Student: The target is holo-[acyl-carrier-protein] synthase: MRKTITEVHMDISHGVDLERISRFDALIHKPSFMNGVYTDNERAFILSSARPVRTAASSFAAKEAIAKALGRGLYGLLPREIEVLRDEKGRPEASLLGRAAEQYGDRSISLSISYKDDYTVASCVLWRA

The starting minibinder is: NILSKEEFEEKVDQFVDIGLKIVKEEGGFNILRTVLIFFEQNPDVDDADQQSIVEEGIRRVREKLAAQ

In silico complex, binder last:
Amino acid sequence: MRKTITEVHMDISHGVDLERISRFDALIHKPSFMNGVYTDNERAFILSSARPVRTAASSFAAKEAIAKALGRGLYGLLPREIEVLRDEKGRPEASLLGRAAEQYGDRSISLSISYKDDYTVASCVLWRA
Amino acid sequence: NILSKEEFEEKVDQFVDIGLKIVKEEGGFNILRTVLIFFEQNPDVDDADQQSIVEEGIRRVREKLAAQ
Repeated sequence: MRKTITEVHMDISHGVDLERISRFDALIHKPSFMNGVYTDNERAFILSSARPVRTAASSFAAKEAIAKALGRGLYGLLPREIEVLRDEKGRPEASLLGRAAEQYGDRSISLSISYKDDYTVASCVLWRA
Repeated sequence: NILSKEEFEEKVDQFVDIGLKIVKEEGGFNILRTVLIFFEQNPDVDDADQQSIVEEGIRRVREKLAAQ
């Protein structure tokens, strides 16, 4: 009797980005930057947070990490097409919008954010089953 | 616009140069990184002008990449 071997295949990609928080000290006050990079929901979240500059920097890092994980074939994706908020448990949560959603909306995204001194790091894993 | 036509073109060229340098280094047009660097290099440009420069700069980088 032949024994059946089951294989599990996943398309997995990852991305990481490190940002200096203080780079955002002036940028958070520039409407053209904030409107161009962040969605309305993200701006509301950032500006209402206890540490808006840090939140802006970590959201930026998360967008970069996700863009890297989606690969260089994503030339010209707009920053607002990757939306970084929190889920109902307060954990970082990313959503793809617009063209990014059309092309990559079948991806699951796991996102983690950490801080140390004047730095924030975002790490992500993307997969589809 | 507060910038002269010539000054605007110079700033757009600067944005495009940043974007294309990143394409060479990273293999793709990283709009997030390009915008961040441009704003850091041009802290005193009026906000409305910066938005117009970025929009035109993105369009030109995409156009240059599509022609290849």

Tutor: All structures and binding changes here come from computational predictions, not measurements.

Student: The first round is F29V, with a second mutation alongside: F29->V + R62->F. Binder F29 grazes target Y75 and G76, while R62 hydrogen-bonds to the G76 backbone near target R99. What happens?

Tutor: Predicted binding is much weaker, with no reliable pose. Phenylalanine cannot supply arginine's hydrogen bond, though either mutation could be responsible.

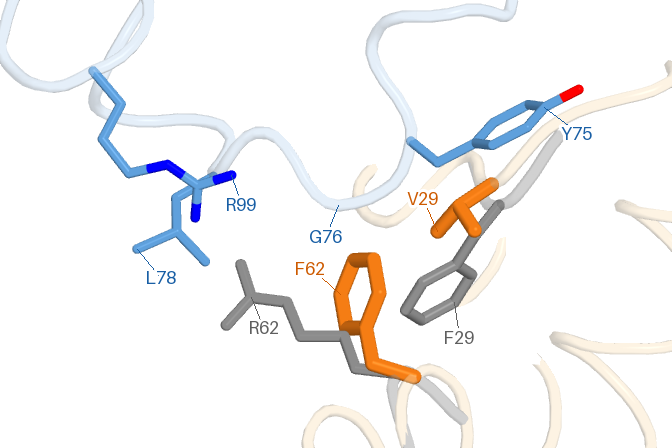
F29->V + R62->F overlaid on the earlier pose, with old side chains gray, new ones orange, and target Y75, G76 and R99 blue. The close-ups each come from a single predicted structure, whose polar contacts are dashed; some don't hold up in repeat predictions, and the text doesn't count them.

Student: What about N30->Q + R33->K? Binder N30 hydrogen-bonds to target E64, and R33 forms salt bridges with target D17, E19 and E64.

Tutor: This is a poorer predicted binder than the start, and its placement is uncertain. Lysine keeps the charge but may not span that acidic cluster as arginine's broad tip does.

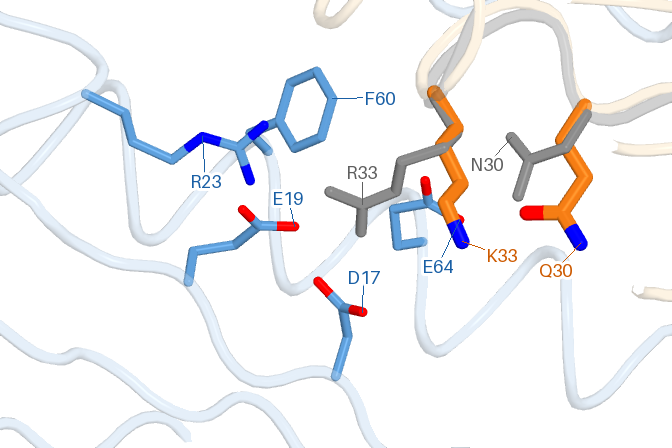
N30->Q + R33->K overlaid on the earlier pose, near target D17, E19 and E64.

Student: And R62->M alone, replacing the arginine that meets target G76?

Tutor: It is predicted to impair binding, and no clear pose emerges. Methionine is long but nonpolar, which suggests arginine's polar tip matters.

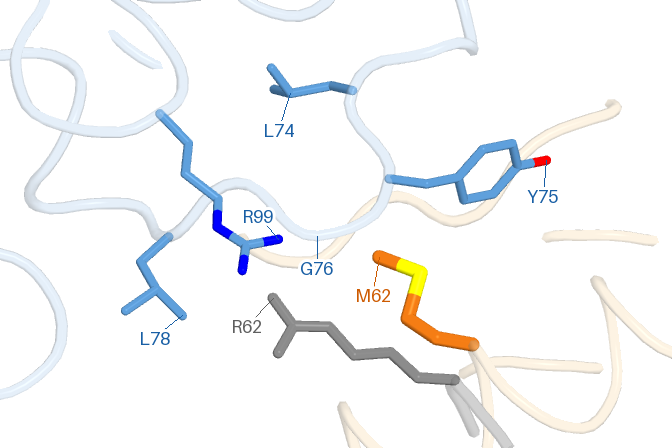
R62->M beside target Y75, G76 and R99.

Student: Next is L36->F + E40->L. Binder L36 rests against target R23 and F60, and E40 forms a salt bridge with R23.

Tutor: The modelled interface deteriorates sharply, leaving no dependable pose. Leucine cannot pair with the charge, and phenylalanine may crowd the site.

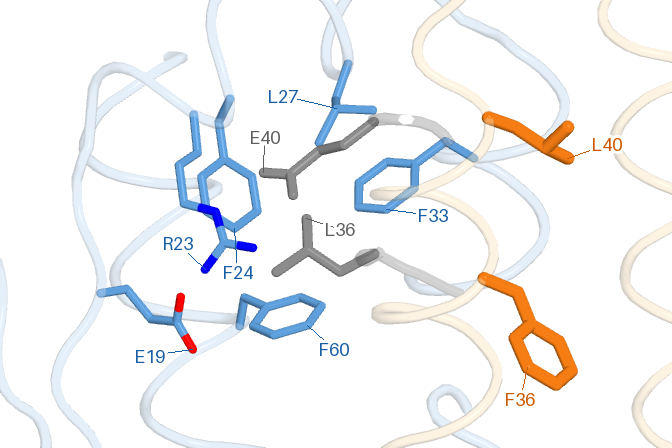
L36->F + E40->L overlaid on the earlier pose, near target R23, F24 and F60.

Student: How does N30->D + L65->E fare? Binder N30 hydrogen-bonds to target E64; L65 has no lasting contact.

Tutor: Predicted binding is stronger, making this the current lead. D30 sits near the like-charged target E64, and E65 only brushes target Y75, so neither contact explains the gain. Elsewhere, binder L36 gains target F24, and R62 bonds to the target's Y75 backbone.

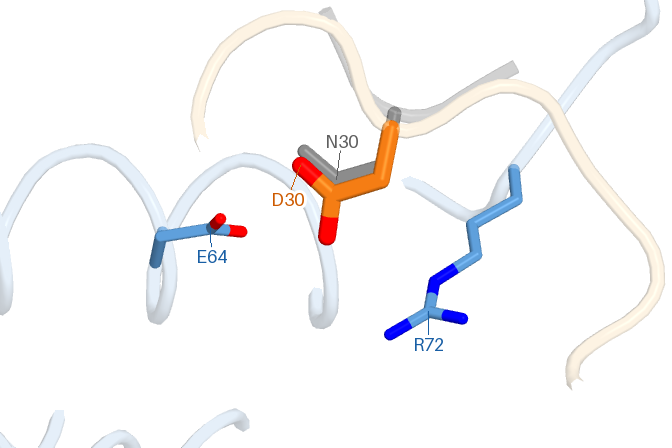
N30->D with target E64 and R72.

Student: From that lead, what does L36->W + I37->E do? Binder L36 lies against target R23, F24, F33 and F60; I37 skims R23.

Tutor: It is predicted to bind worse. The binder sits differently, with W36 against target A26 and L27 and E37 lacking a steady partner. Tryptophan may be too large for leucine's niche.

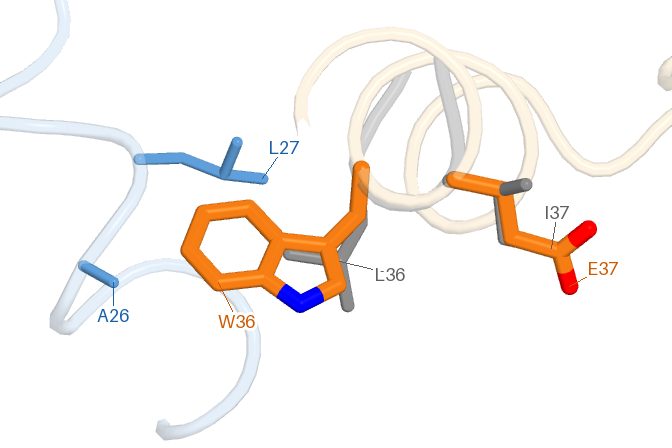
L36->W + I37->E near target A26 and L27, with the old binder overlaid on the new pose.

Student: Consider I31->R + L32->W. Both original residues touch target P79, and L32 also meets target F60, K63 and E64.

Tutor: That gives a far poorer predicted binder, without a settled pose. Added charge and bulk probably fit badly where two aliphatic side chains sat.

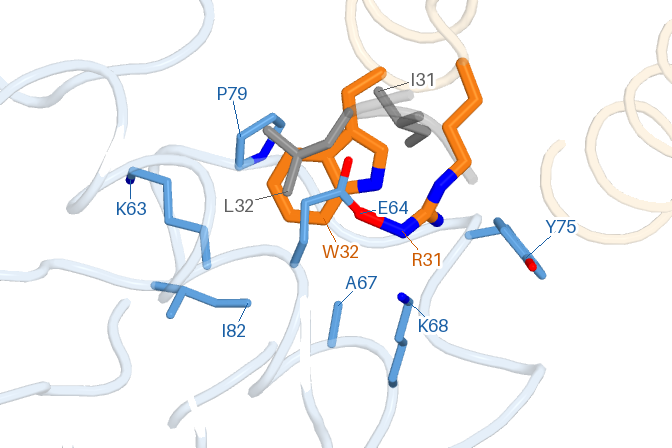
I31->R + L32->W among target K63, E64, Y75 and P79.

Student: What of V35->L + E65->Y? Binder V35 contacts target F33, and E65 brushes target Y75.

Tutor: The modelled interface improves, and both mutations carry forward. Y65 lies against target L74, while L35 only skims target G36, V37 and P79. Binder Q50 also gains a hydrogen bond to target S32. A ring covering leucine plausibly helps, but its effect is not isolated.

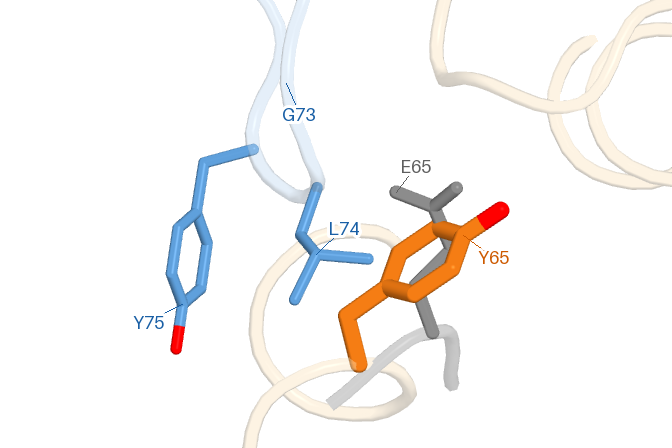
E65->Y beside target G73, L74 and Y75.

Student: Then E26->I + R62->I? Binder E26 grazes target R72; R62 bonds to the target's Y75 backbone and leans on Y75 and L78.

Tutor: Predicted binding is far weaker, and the pose is unresolved. As with methionine, losing arginine's hydrogen bond is a likely contributor.

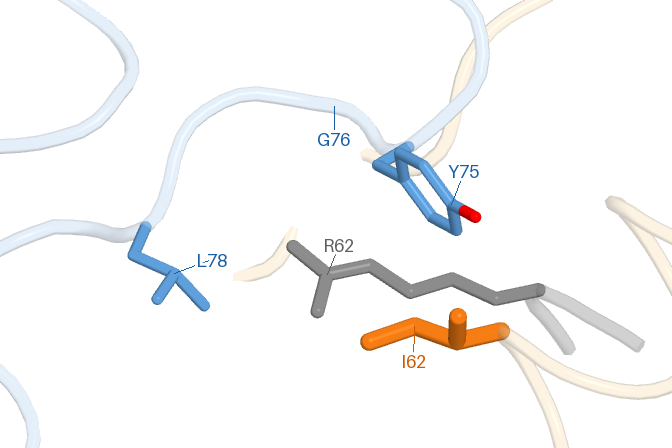
R62->I near target Y75, G76 and L78.

Student: How about L32->F alone, where leucine nestles against target F60, K63, E64 and P79?

Tutor: It is predicted to bind worse. F32 additionally reaches target A67, L78 and I82, but binder I31 loses target P79 and R33 loses its bridge to target E64. The ring seems to gain contacts at its neighbors' expense.

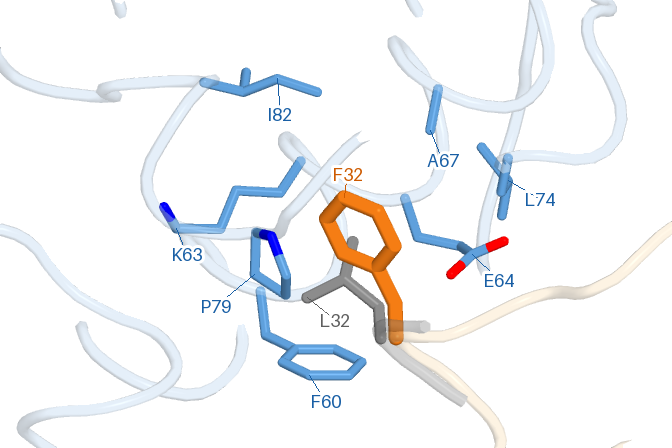
L32->F amid target F60, E64, A67, P79 and I82.

Student: Next comes L36->E + F39->G. Binder L36 touches target R23, F33 and F60; F39 covers target L27, K30, S32 and F33.

Tutor: The modelled interface deteriorates greatly. In an altered pose, E36 hardly reaches target R23 and G39 holds no steady contact. Stripping out so much hydrophobic packing is the likely cause.

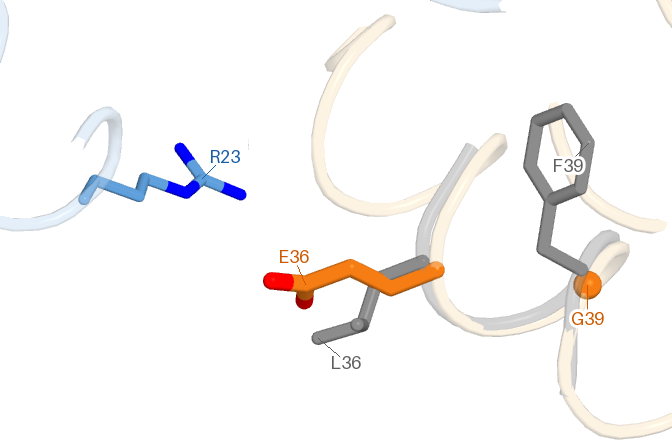
L36->E + F39->G near target R23, with the old binder overlaid on the new pose.

Student: And D30->V + A66->V? In the current lead, D30 forms a salt bridge with target R72, though still near target E64. Binder A66 has no regular partner.

Tutor: This is a much poorer predicted binder. V30 and V66 merely graze target L74 and G76, respectively, and binder I31 loses target G76 and L78. The missing salt bridge may explain it.

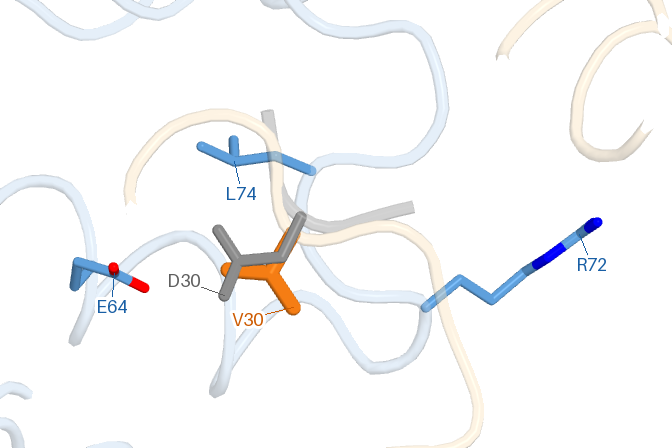
D30->V with target E64, R72 and L74.

Student: What about D30->E + F39->V? Binder D30 pairs with target R72, and F39 spans target L27, K30, S32 and F33.

Tutor: The pair is predicted to impair binding severely, with no trustworthy pose. Charge is preserved, so glutamate's extra length or the lost ring may be at fault.

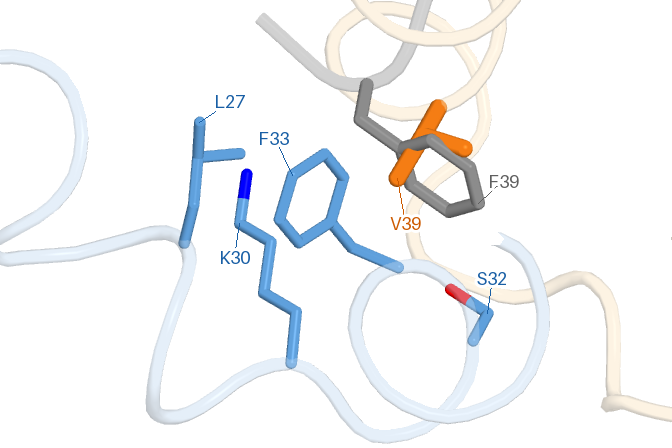
F39->V beside target L27, K30, S32 and F33.

Student: How does D47->Q + Y65->V do? Binder D47 sits against target P31 and hydrogen-bonds to target S32; Y65 contacts target L74.

Tutor: Predicted binding is much weaker, and the binder cannot be placed reliably. Glutamine may suit the serine less well, and valine may fall short of L74.

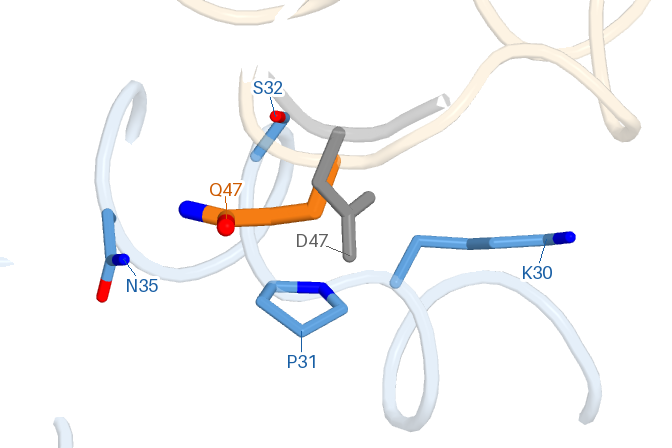
D47->Q near target K30, P31 and S32.

Student: And Q50->L? That glutamine hydrogen-bonds to target K30 and S32.

Tutor: It is predicted to improve binding and joins the current lead. L50 touches those residues only lightly, while binder P43 replaces V45 in making a backbone hydrogen bond to target K30. The contacts offer no clear reason for the gain.

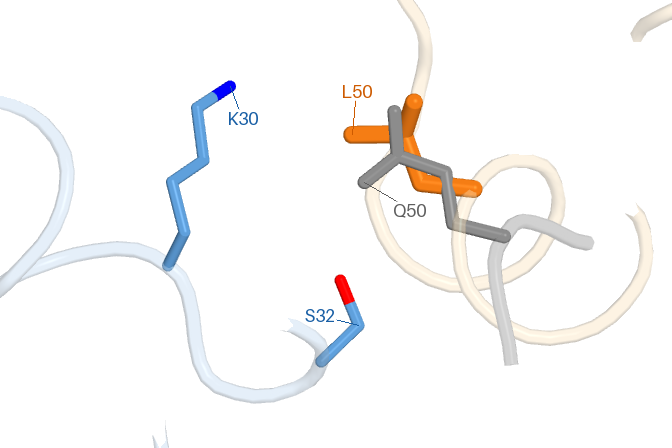
Q50->L with target K30 and S32.

Student: What follows from L32->F + Y65->E? Binder L32 meets target V37, F60, K63, E64 and P79; Y65 now just skims target G73.

Tutor: The variant is predicted to bind far worse. F32 adds target A67, E65 has no stable contact, and binder R33 loses its bridge to target E19. Again, bulk at position 32 may disturb the adjacent arginine.

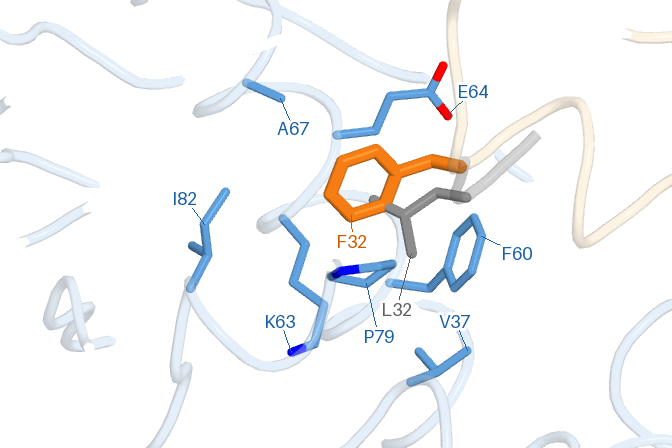
L32->F among target V37, F60, E64, A67 and P79.

Student: What about G28->E + L32->P? Binder G28 grazes target R72, and L32 has those same partners around target F60.

Tutor: This is a better predicted binder, and both mutations stay. E28 forms a salt bridge with target R72, P32 retains target F60, E64 and P79, and binder F29 gains a backbone hydrogen bond with target G73. The charge pair may help, and compact proline may suit the beginning of the binder's second helix.

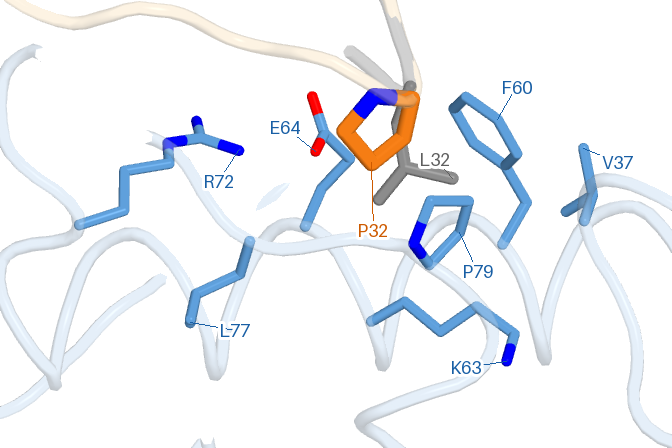
L32->P near target F60, E64 and P79.

Student: And D47->Y + R62->M? Binder D47 hydrogen-bonds to target S32, and R62 to target Y75.

Tutor: The modelled interface deteriorates markedly, with no convincing pose. Both hydrogen-bonding sites are probably disrupted, so the current lead stands.

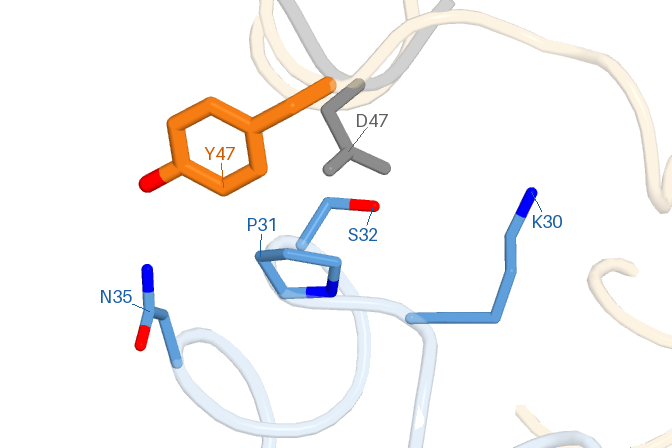
D47->Y overlaid on the earlier pose, near target P31 and S32.

Student: Which design comes out best?

Tutor: The one carrying G28->E + N30->D + L32->P + V35->L + Q50->L + L65->Y. Its interface is confidently modelled, and predicted binding is far stronger than at the start: NILSKEEFEEKVDQFVDIGLKIVKEEGEFDIPRTLLIFFEQNPDVDDADLQSIVEEGIRRVREKYAAQ

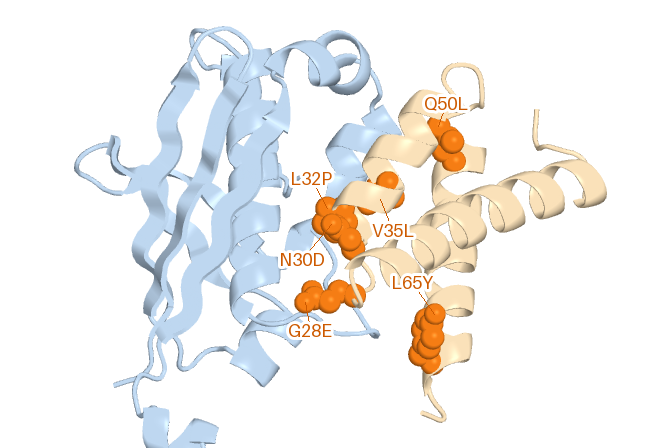
The final complex, with the target pale blue, the binder pale orange and side chains changed from the start as orange spheres.

Student: So what does this target want from a binder?

Tutor: The predictions favor matched charges: binder R33 against target D17, E19 and E64, binder E28 and D30 beside target R72, and binder E40 opposite target R23. They also favor fitted nonpolar packing along the second helix, with I31 on target G76 to L78, compact P32 and L36 on target F60, and aromatic F39 on target S32 and F33. On the third helix, D47 and R62 hydrogen-bond to target S32 and Y75, respectively, while Y65 covers target L74.

They disfavor aromatic bulk at binder position 32 and replacing R62, both supported by single mutations. Paired mutations argue, less directly, against enlarging or charging L36, shrinking F39, or giving up D30, R33 or D47.